# What Does the DUF4252 Domain Protein Ask of a Binder?

Target, the DUF4252 domain-containing protein from Sphingobacteriaceae: MKRYLIILLLLTGACAYGQGVTFNDLTNLSHLDNGEANTYLTQARSFRLDNSQAVNRQLIEQYKKAGENAKYEIVEVGNGIPLGDGAMLRTVYYKSNNKQFISNLISQAAKSGLKLSFKGLDDTKNIFIFDDDLYNITINLDLYGKFGMVIVKQKELQEY

Starting binder, the first template: QLTASQFEFILIYRLLNRIAKNGNFDFSFNDDDDDDGFSFSADDDSSSSRRRRLLFRRLIRILRRKFRKDPSFREFAKSYLKSQ

Every structure here is computed, and every effect on binding comes from a structure prediction model's own scoring of the interface; nothing is measured.

## 1. L54F with R58K

Two substitutions arrive together on the binder's helix 2. L54→F swaps a branched aliphatic side chain for a flat aromatic one, and R58→K keeps the positive charge in a different shape. How does the pair fare?

Result: the pair ranks far lower than the template, which stays as it is. In the template, L54 packs against the target's L134, while R58 hydrogen-bonds to N24 and T27 and rests on T27 and Y135. With both changes, the model finds no placement it trusts. Perhaps the larger ring fits poorly, or lysine replaces arginine's contacts badly; the round cannot separate the two.

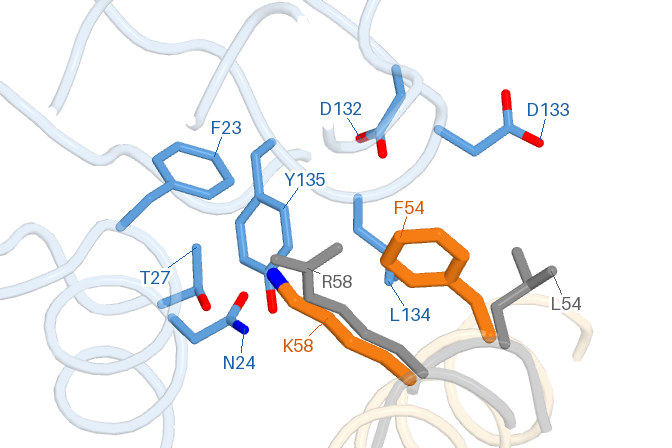
Close-up of L54F and R58K laid onto the earlier design's pose, with the old side chains gray, the new ones orange, and target residues F23, N24, T27, D132, D133, L134 and Y135 blue. Here and below, any dashes link polar atoms that lie close in one sampled model; the discussion ignores those that don't recur across predictions.

## 2. A4L with I12V

Now helix 1. A4→L enlarges a small side chain, and I12→V trims a larger one slightly. What happens when both change at once?

Result: a large predicted loss, so the template carries on unchanged. A4 sits against the target's A44, and I12 only grazes N28. After the double substitution the predicted complex is no longer dependable. Extra bulk at position 4 may be crowding a tight spot, but that is only an inference, since I12→V changes alongside it.

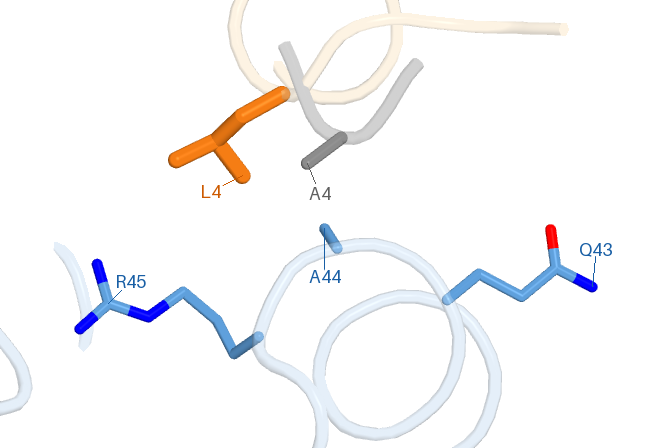
Close-up of A4L beside target residues Q43, A44 and R45.

## 3. L55R

L55 lies on helix 2. Can a long, charged arginine take the place of this leucine?

Result: the calculation strongly disfavors it, and the template is kept. L55 packs on the target's H31, and with arginine there the model loses its confident docking. A likely reason is that a charged side chain is a poor substitute for a greasy one in a packed contact.

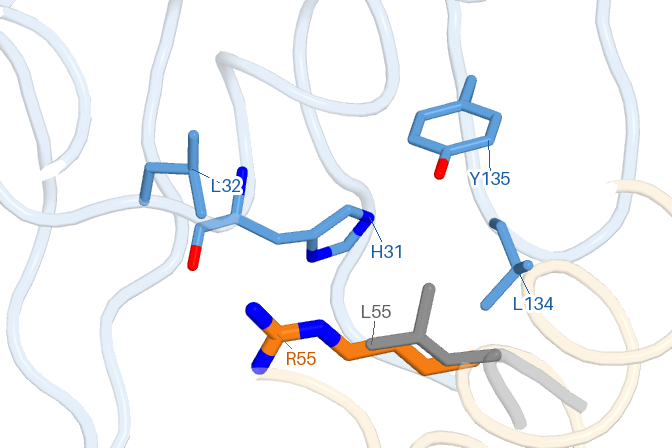
Close-up of L55R laid onto the earlier design's pose, with target residues H31, L32, L134 and Y135.

## 4. L11H

On helix 1, L11→H trades an aliphatic side chain for a polar, aromatic ring. Does this part of the target accept it?

Result: the substitution is expected to reduce affinity sharply, and the template stands. L11 touches three target residues, E36, T39 and Y40. With histidine, no reliable arrangement emerges. The inference is that this spot rewards a nonpolar side chain, which histidine is not.

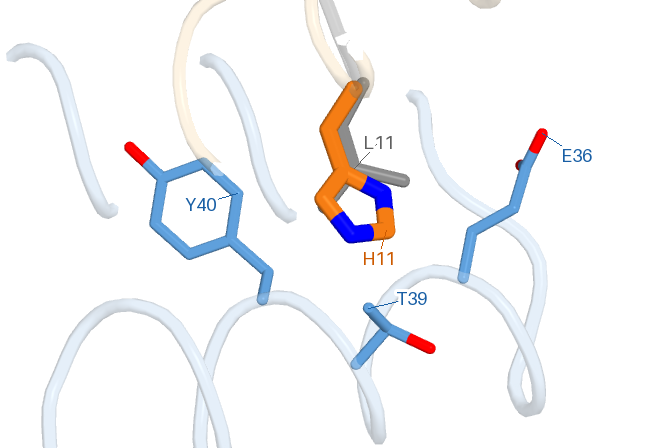
Close-up of L11H laid onto the earlier design's pose, with target residues E36, T39 and Y40.

## 5. R51K with R58L

Both changes fall on helix 2. R51→K keeps the charge, whereas R58→L removes it. What does the combination do?

Result: predicted binding is greatly diminished, and the template remains. R51's side chain hydrogen-bonds to the backbone of the target's K155 and packs on L157; R58 reaches N24, T27 and Y135. The variant's pose cannot be trusted. Losing R58's polar side chain could plausibly matter, but R51→K may share the blame.

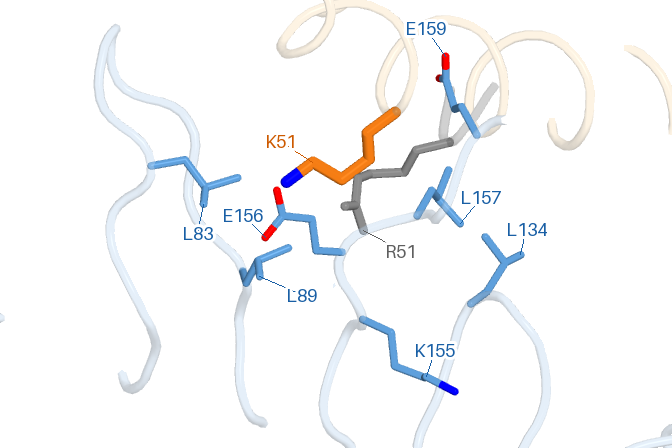
Close-up of R51K, with target residues L83, L89, L134, K155, E156, L157 and E159.

## 6. S47A

S47 sits at the start of helix 2. S47→A removes a single hydroxyl group. Can so small a substitution matter?

Result: it ranks far higher and becomes the new template. S47 only brushes the target's E159, but A47 packs on both L157 and E159, and its backbone hydrogen-bonds to E159. Nearby, R50 gives up its salt bridge with D133, hydrogen-bonds to the backbone of Q158 and packs on Y160. Alanine's nonpolar side chain probably suits the neighborhood of L157 better than serine's polar one.

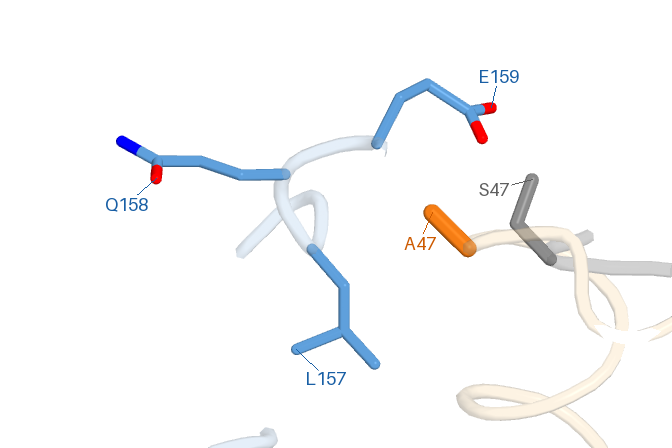
Close-up of S47A, with target residues L157, Q158 and E159.

## 7. I62Q

Further along helix 2, I62→Q replaces a greasy side chain with a polar one of broadly similar length. Is polarity welcome here?

Result: the calculation favors it, and the template now carries Q62. I62 packs on the target's N24. Q62 keeps that contact and adds a hydrogen bond to N28. The gain fits simple chemistry: an amide side chain can pair with the target's asparagines, and isoleucine's cannot.

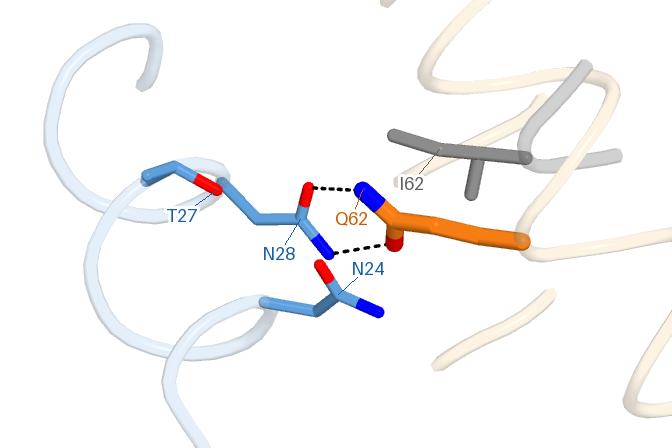
Close-up of I62Q, with target residues N24, T27 and N28.

## 8. Q1G

Q1 is in the loop that begins the binder. Q1→G strips away its whole side chain. Does the interface notice?

Result: no real change is predicted, and the template keeps Q1. Neither residue holds a steady contact with the target, so there is little here for the substitution to disturb.

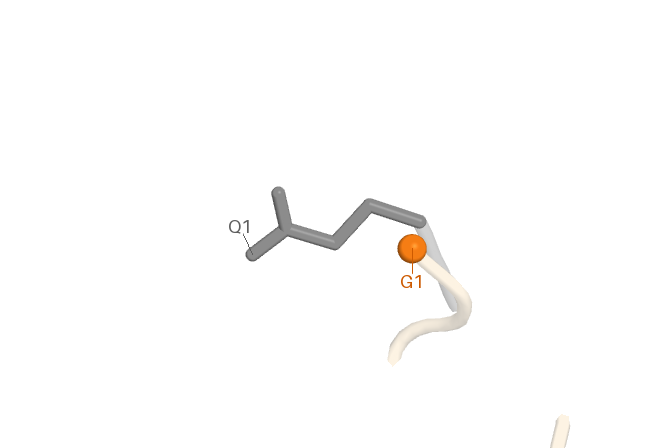
Close-up of Q1G, where no target residue is close enough to be drawn.

## 9. L55N

Position 55 returns, this time with L55→N: polar, but uncharged. Does removing the charge question change the answer?

Result: binding is again predicted to be much weaker, so L55 stays in the template. In the current template it packs on the target's H31 and L134. With asparagine, the model has no firm view of how the partners meet. Since arginine and asparagine both do badly, polarity itself looks like the problem.

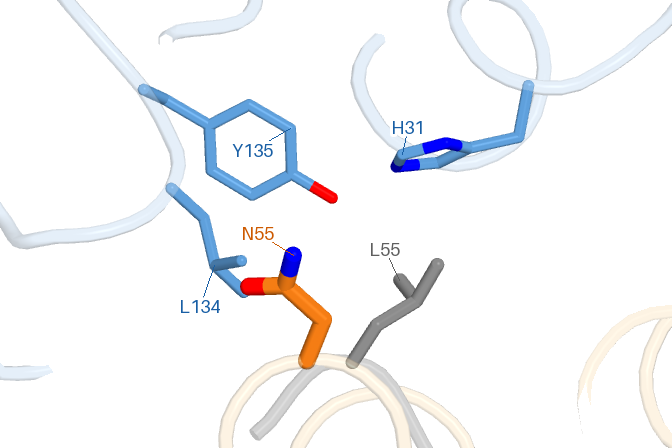
Close-up of L55N laid onto the earlier design's pose, with target residues H31, L134 and Y135.

## 10. Q62F

Q62→F puts a large aromatic ring where the glutamine now sits. Could greater bulk replace a hydrogen bond?

Result: a large predicted loss, and Q62 is retained. F62 still packs on the target's N24, but the hydrogen bond to N28 is gone. Other contacts appear: E8 hydrogen-bonds to Y40, I12 packs on N28 and R51 packs on L89. These do not rescue the ranking, which suggests that a polar partner matters at position 62.

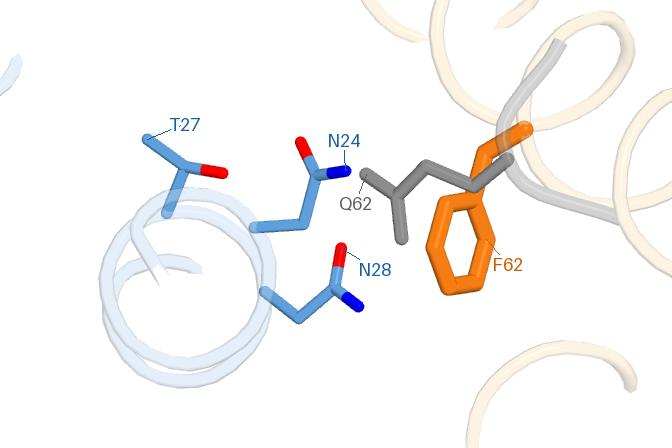
Close-up of Q62F, with target residues N24, T27 and N28.

## 11. I12L

I12→L, on helix 1, merely rearranges an aliphatic side chain of the same size. Does the shape matter?

Result: the variant scores level with the template, which keeps I12. L12 gains packing on the target's N28, where I12 has only a glancing touch. Meanwhile, R51 loses its hydrogen bonds to Q154 and to the backbone of K155. The gain and the losses may offset each other.

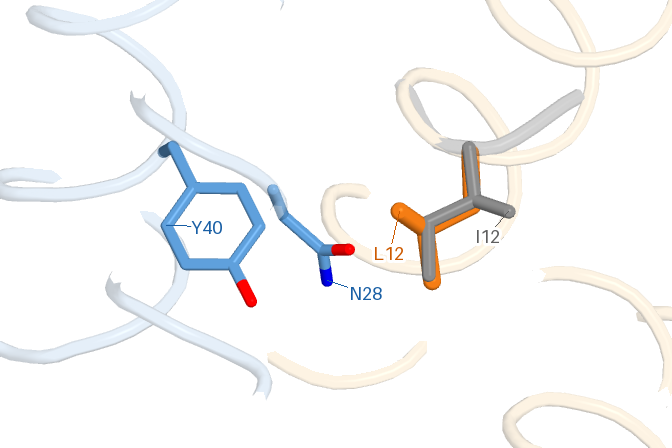
Close-up of I12L, with target residues N28 and Y40.

## 12. D45N

D45 lies in the loop before helix 2. D45→N removes its negative charge while nearly preserving its size. Does that charge count?

Result: affinity is expected to stay about where it is, and D45 remains. Neither side chain touches the target steadily. Three contacts vanish elsewhere: A47's backbone hydrogen bond to E159, R51's hydrogen bond to the backbone of K155, and L54's packing on D133. Why the ranking holds despite this, the contacts do not say.

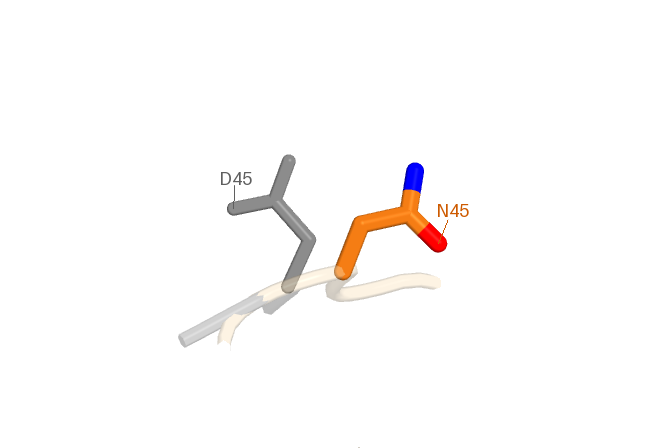
Close-up of D45N, where no target residue is close enough to be drawn.

## 13. T3W

T3 belongs to the loop ahead of helix 1. T3→W installs the largest natural side chain. Might it find something to hold?

Result: it ranks far below the template, which is retained. T3 has no steady contact with the target, and the tryptophan variant yields no believable pose. The contacts offer no explanation.

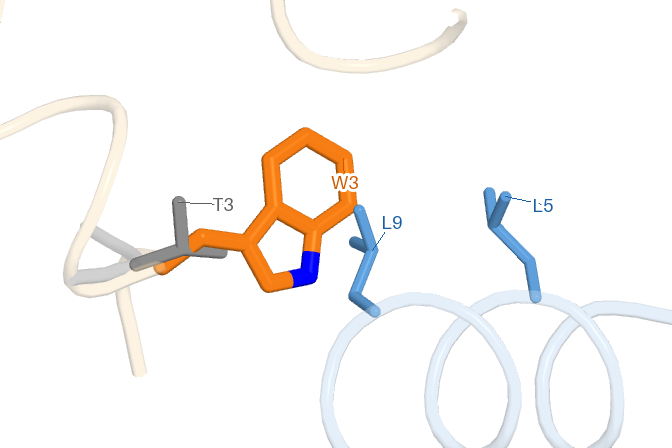
Close-up of T3W laid onto the earlier design's pose, with target residues L5 and L9.

## 14. S46E with Q62L

S46→E adds a negative charge in the loop before helix 2, and Q62→L makes position 62 greasy again. What does the pair do together?

Result: the pair is strongly disfavored by the calculation, and the template does not move. S46 lightly touches the target's E159, while Q62 packs on N24 and hydrogen-bonds to N28. The new complex is not confidently placed. Adding a negative charge near E159 and losing a polar group at 62 are both plausible harms, and neither can be singled out.

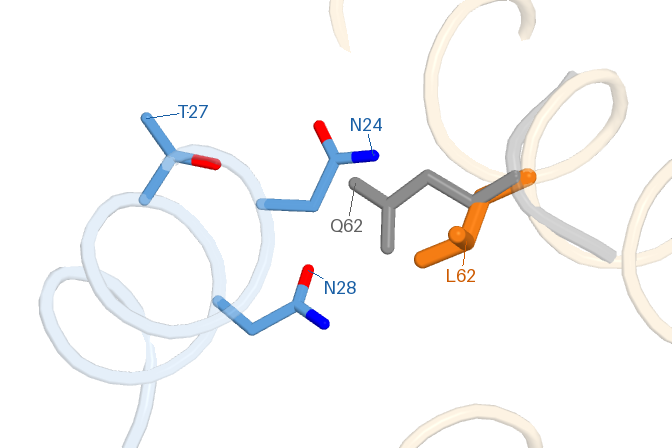
Close-up of Q62L, with target residues N24, T27 and N28.

## 15. L11R

L11 is tested once more, with L11→R. The target's E36 is nearby, so could opposite charges make this work?

Result: the substitution is predicted to diminish binding severely, and L11 stays. The binder settles in a different pose. R11 hydrogen-bonds to the target's N24 and N28 and packs on T27, N28 and H31, while L11's contacts with E36, T39 and Y40 disappear. As with histidine, a polar replacement appears unsuited to this greasy position.

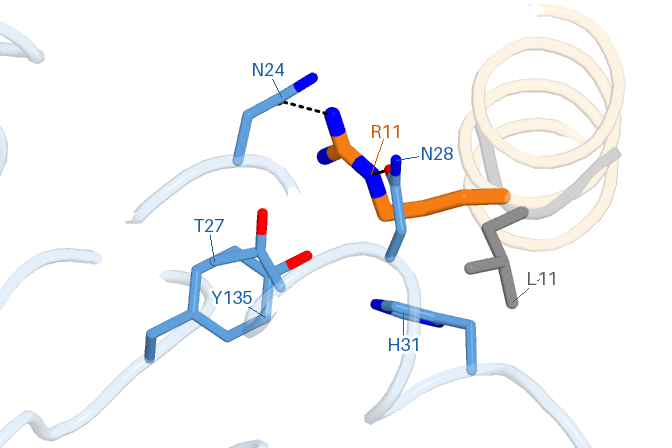
Close-up of L11R with the old binder laid onto the new pose, and target residues N24, T27, N28, H31 and Y135.

## 16. F7V

F7→V, on helix 1, shrinks an aromatic side chain to a small aliphatic one. How much does the ring contribute?

Result: the predicted ranking barely moves, and F7 is kept. F7 packs on the target's T39 and Q43; V7 packs on Q43 and A44. Elsewhere, R50 regains a salt bridge with D133, but A47's backbone hydrogen bond to E159 is lost. Both side chains are nonpolar, which may be why either is tolerated.

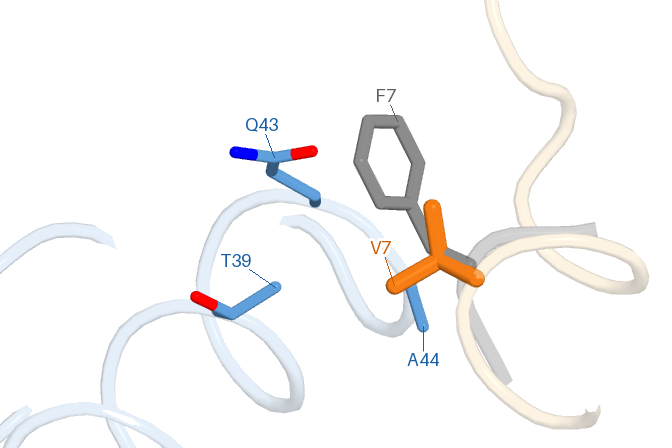
Close-up of F7V, with target residues T39, Q43 and A44.

## 17. R14Q with L55I

R14→Q removes a positive charge from helix 1, and L55→I reshapes an aliphatic side chain on helix 2. What does this combination bring?

Result: a plain predicted gain, and the pair enters the template. R14 only skims the target's E36, and Q14 has no steady contact at all. I55 keeps L55's packing on H31 and L134. L15 gains packing on L32, while L54 loses D133. Keeping position 55 greasy fits the earlier rounds, but the gain cannot be assigned to either substitution.

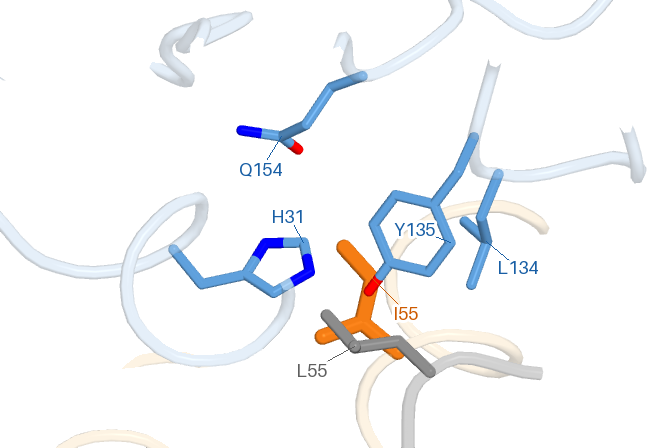
Close-up of L55I, with target residues H31, L134, Y135 and Q154.

## What this target wants

The best design overall carries S47A, I62Q, R14Q and L55I, and is predicted to bind far better than the starting binder: QLTASQFEFILIYQLLNRIAKNGNFDFSFNDDDDDDGFSFSADDDSASSRRRRLIFRRLIRQLRRKFRKDPSFREFAKSYLKSQ

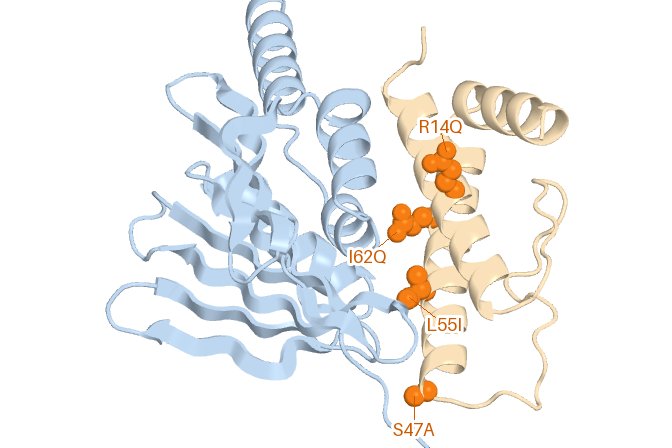
The whole final complex, with the target pale blue, the binder pale orange, and side chains that differ from the start shown as orange spheres.

The predictions favor a greasy core. Position 11 should stay leucine against the target's E36, T39 and Y40, since histidine and arginine both rank far lower. Position 55 wants leucine or isoleucine against H31 and L134; arginine and asparagine do badly. Position 7 accepts phenylalanine or valine.

Around that core, chemistry should match the neighbors. Position 47 favors alanine beside L157 and E159. Position 62 favors glutamine, which meets N24 and N28; isoleucine and phenylalanine rank lower, and leucine does too, though only in a pair.

Arginines at 18, 50 and 51 reach E36, Y160, Q154 and the backbones of H31, Q158 and K155. Keeping them is sensible, but 18 and 50 are never varied, and 51 changes only alongside 58. Caution also suits positions 4, 54 and 58, whose substitutions are tested only in pairs.

What should a designer avoid? Polar groups at 11 or 55, a greasy side chain at 62, and tryptophan at 3, even though the contacts leave that last result unexplained.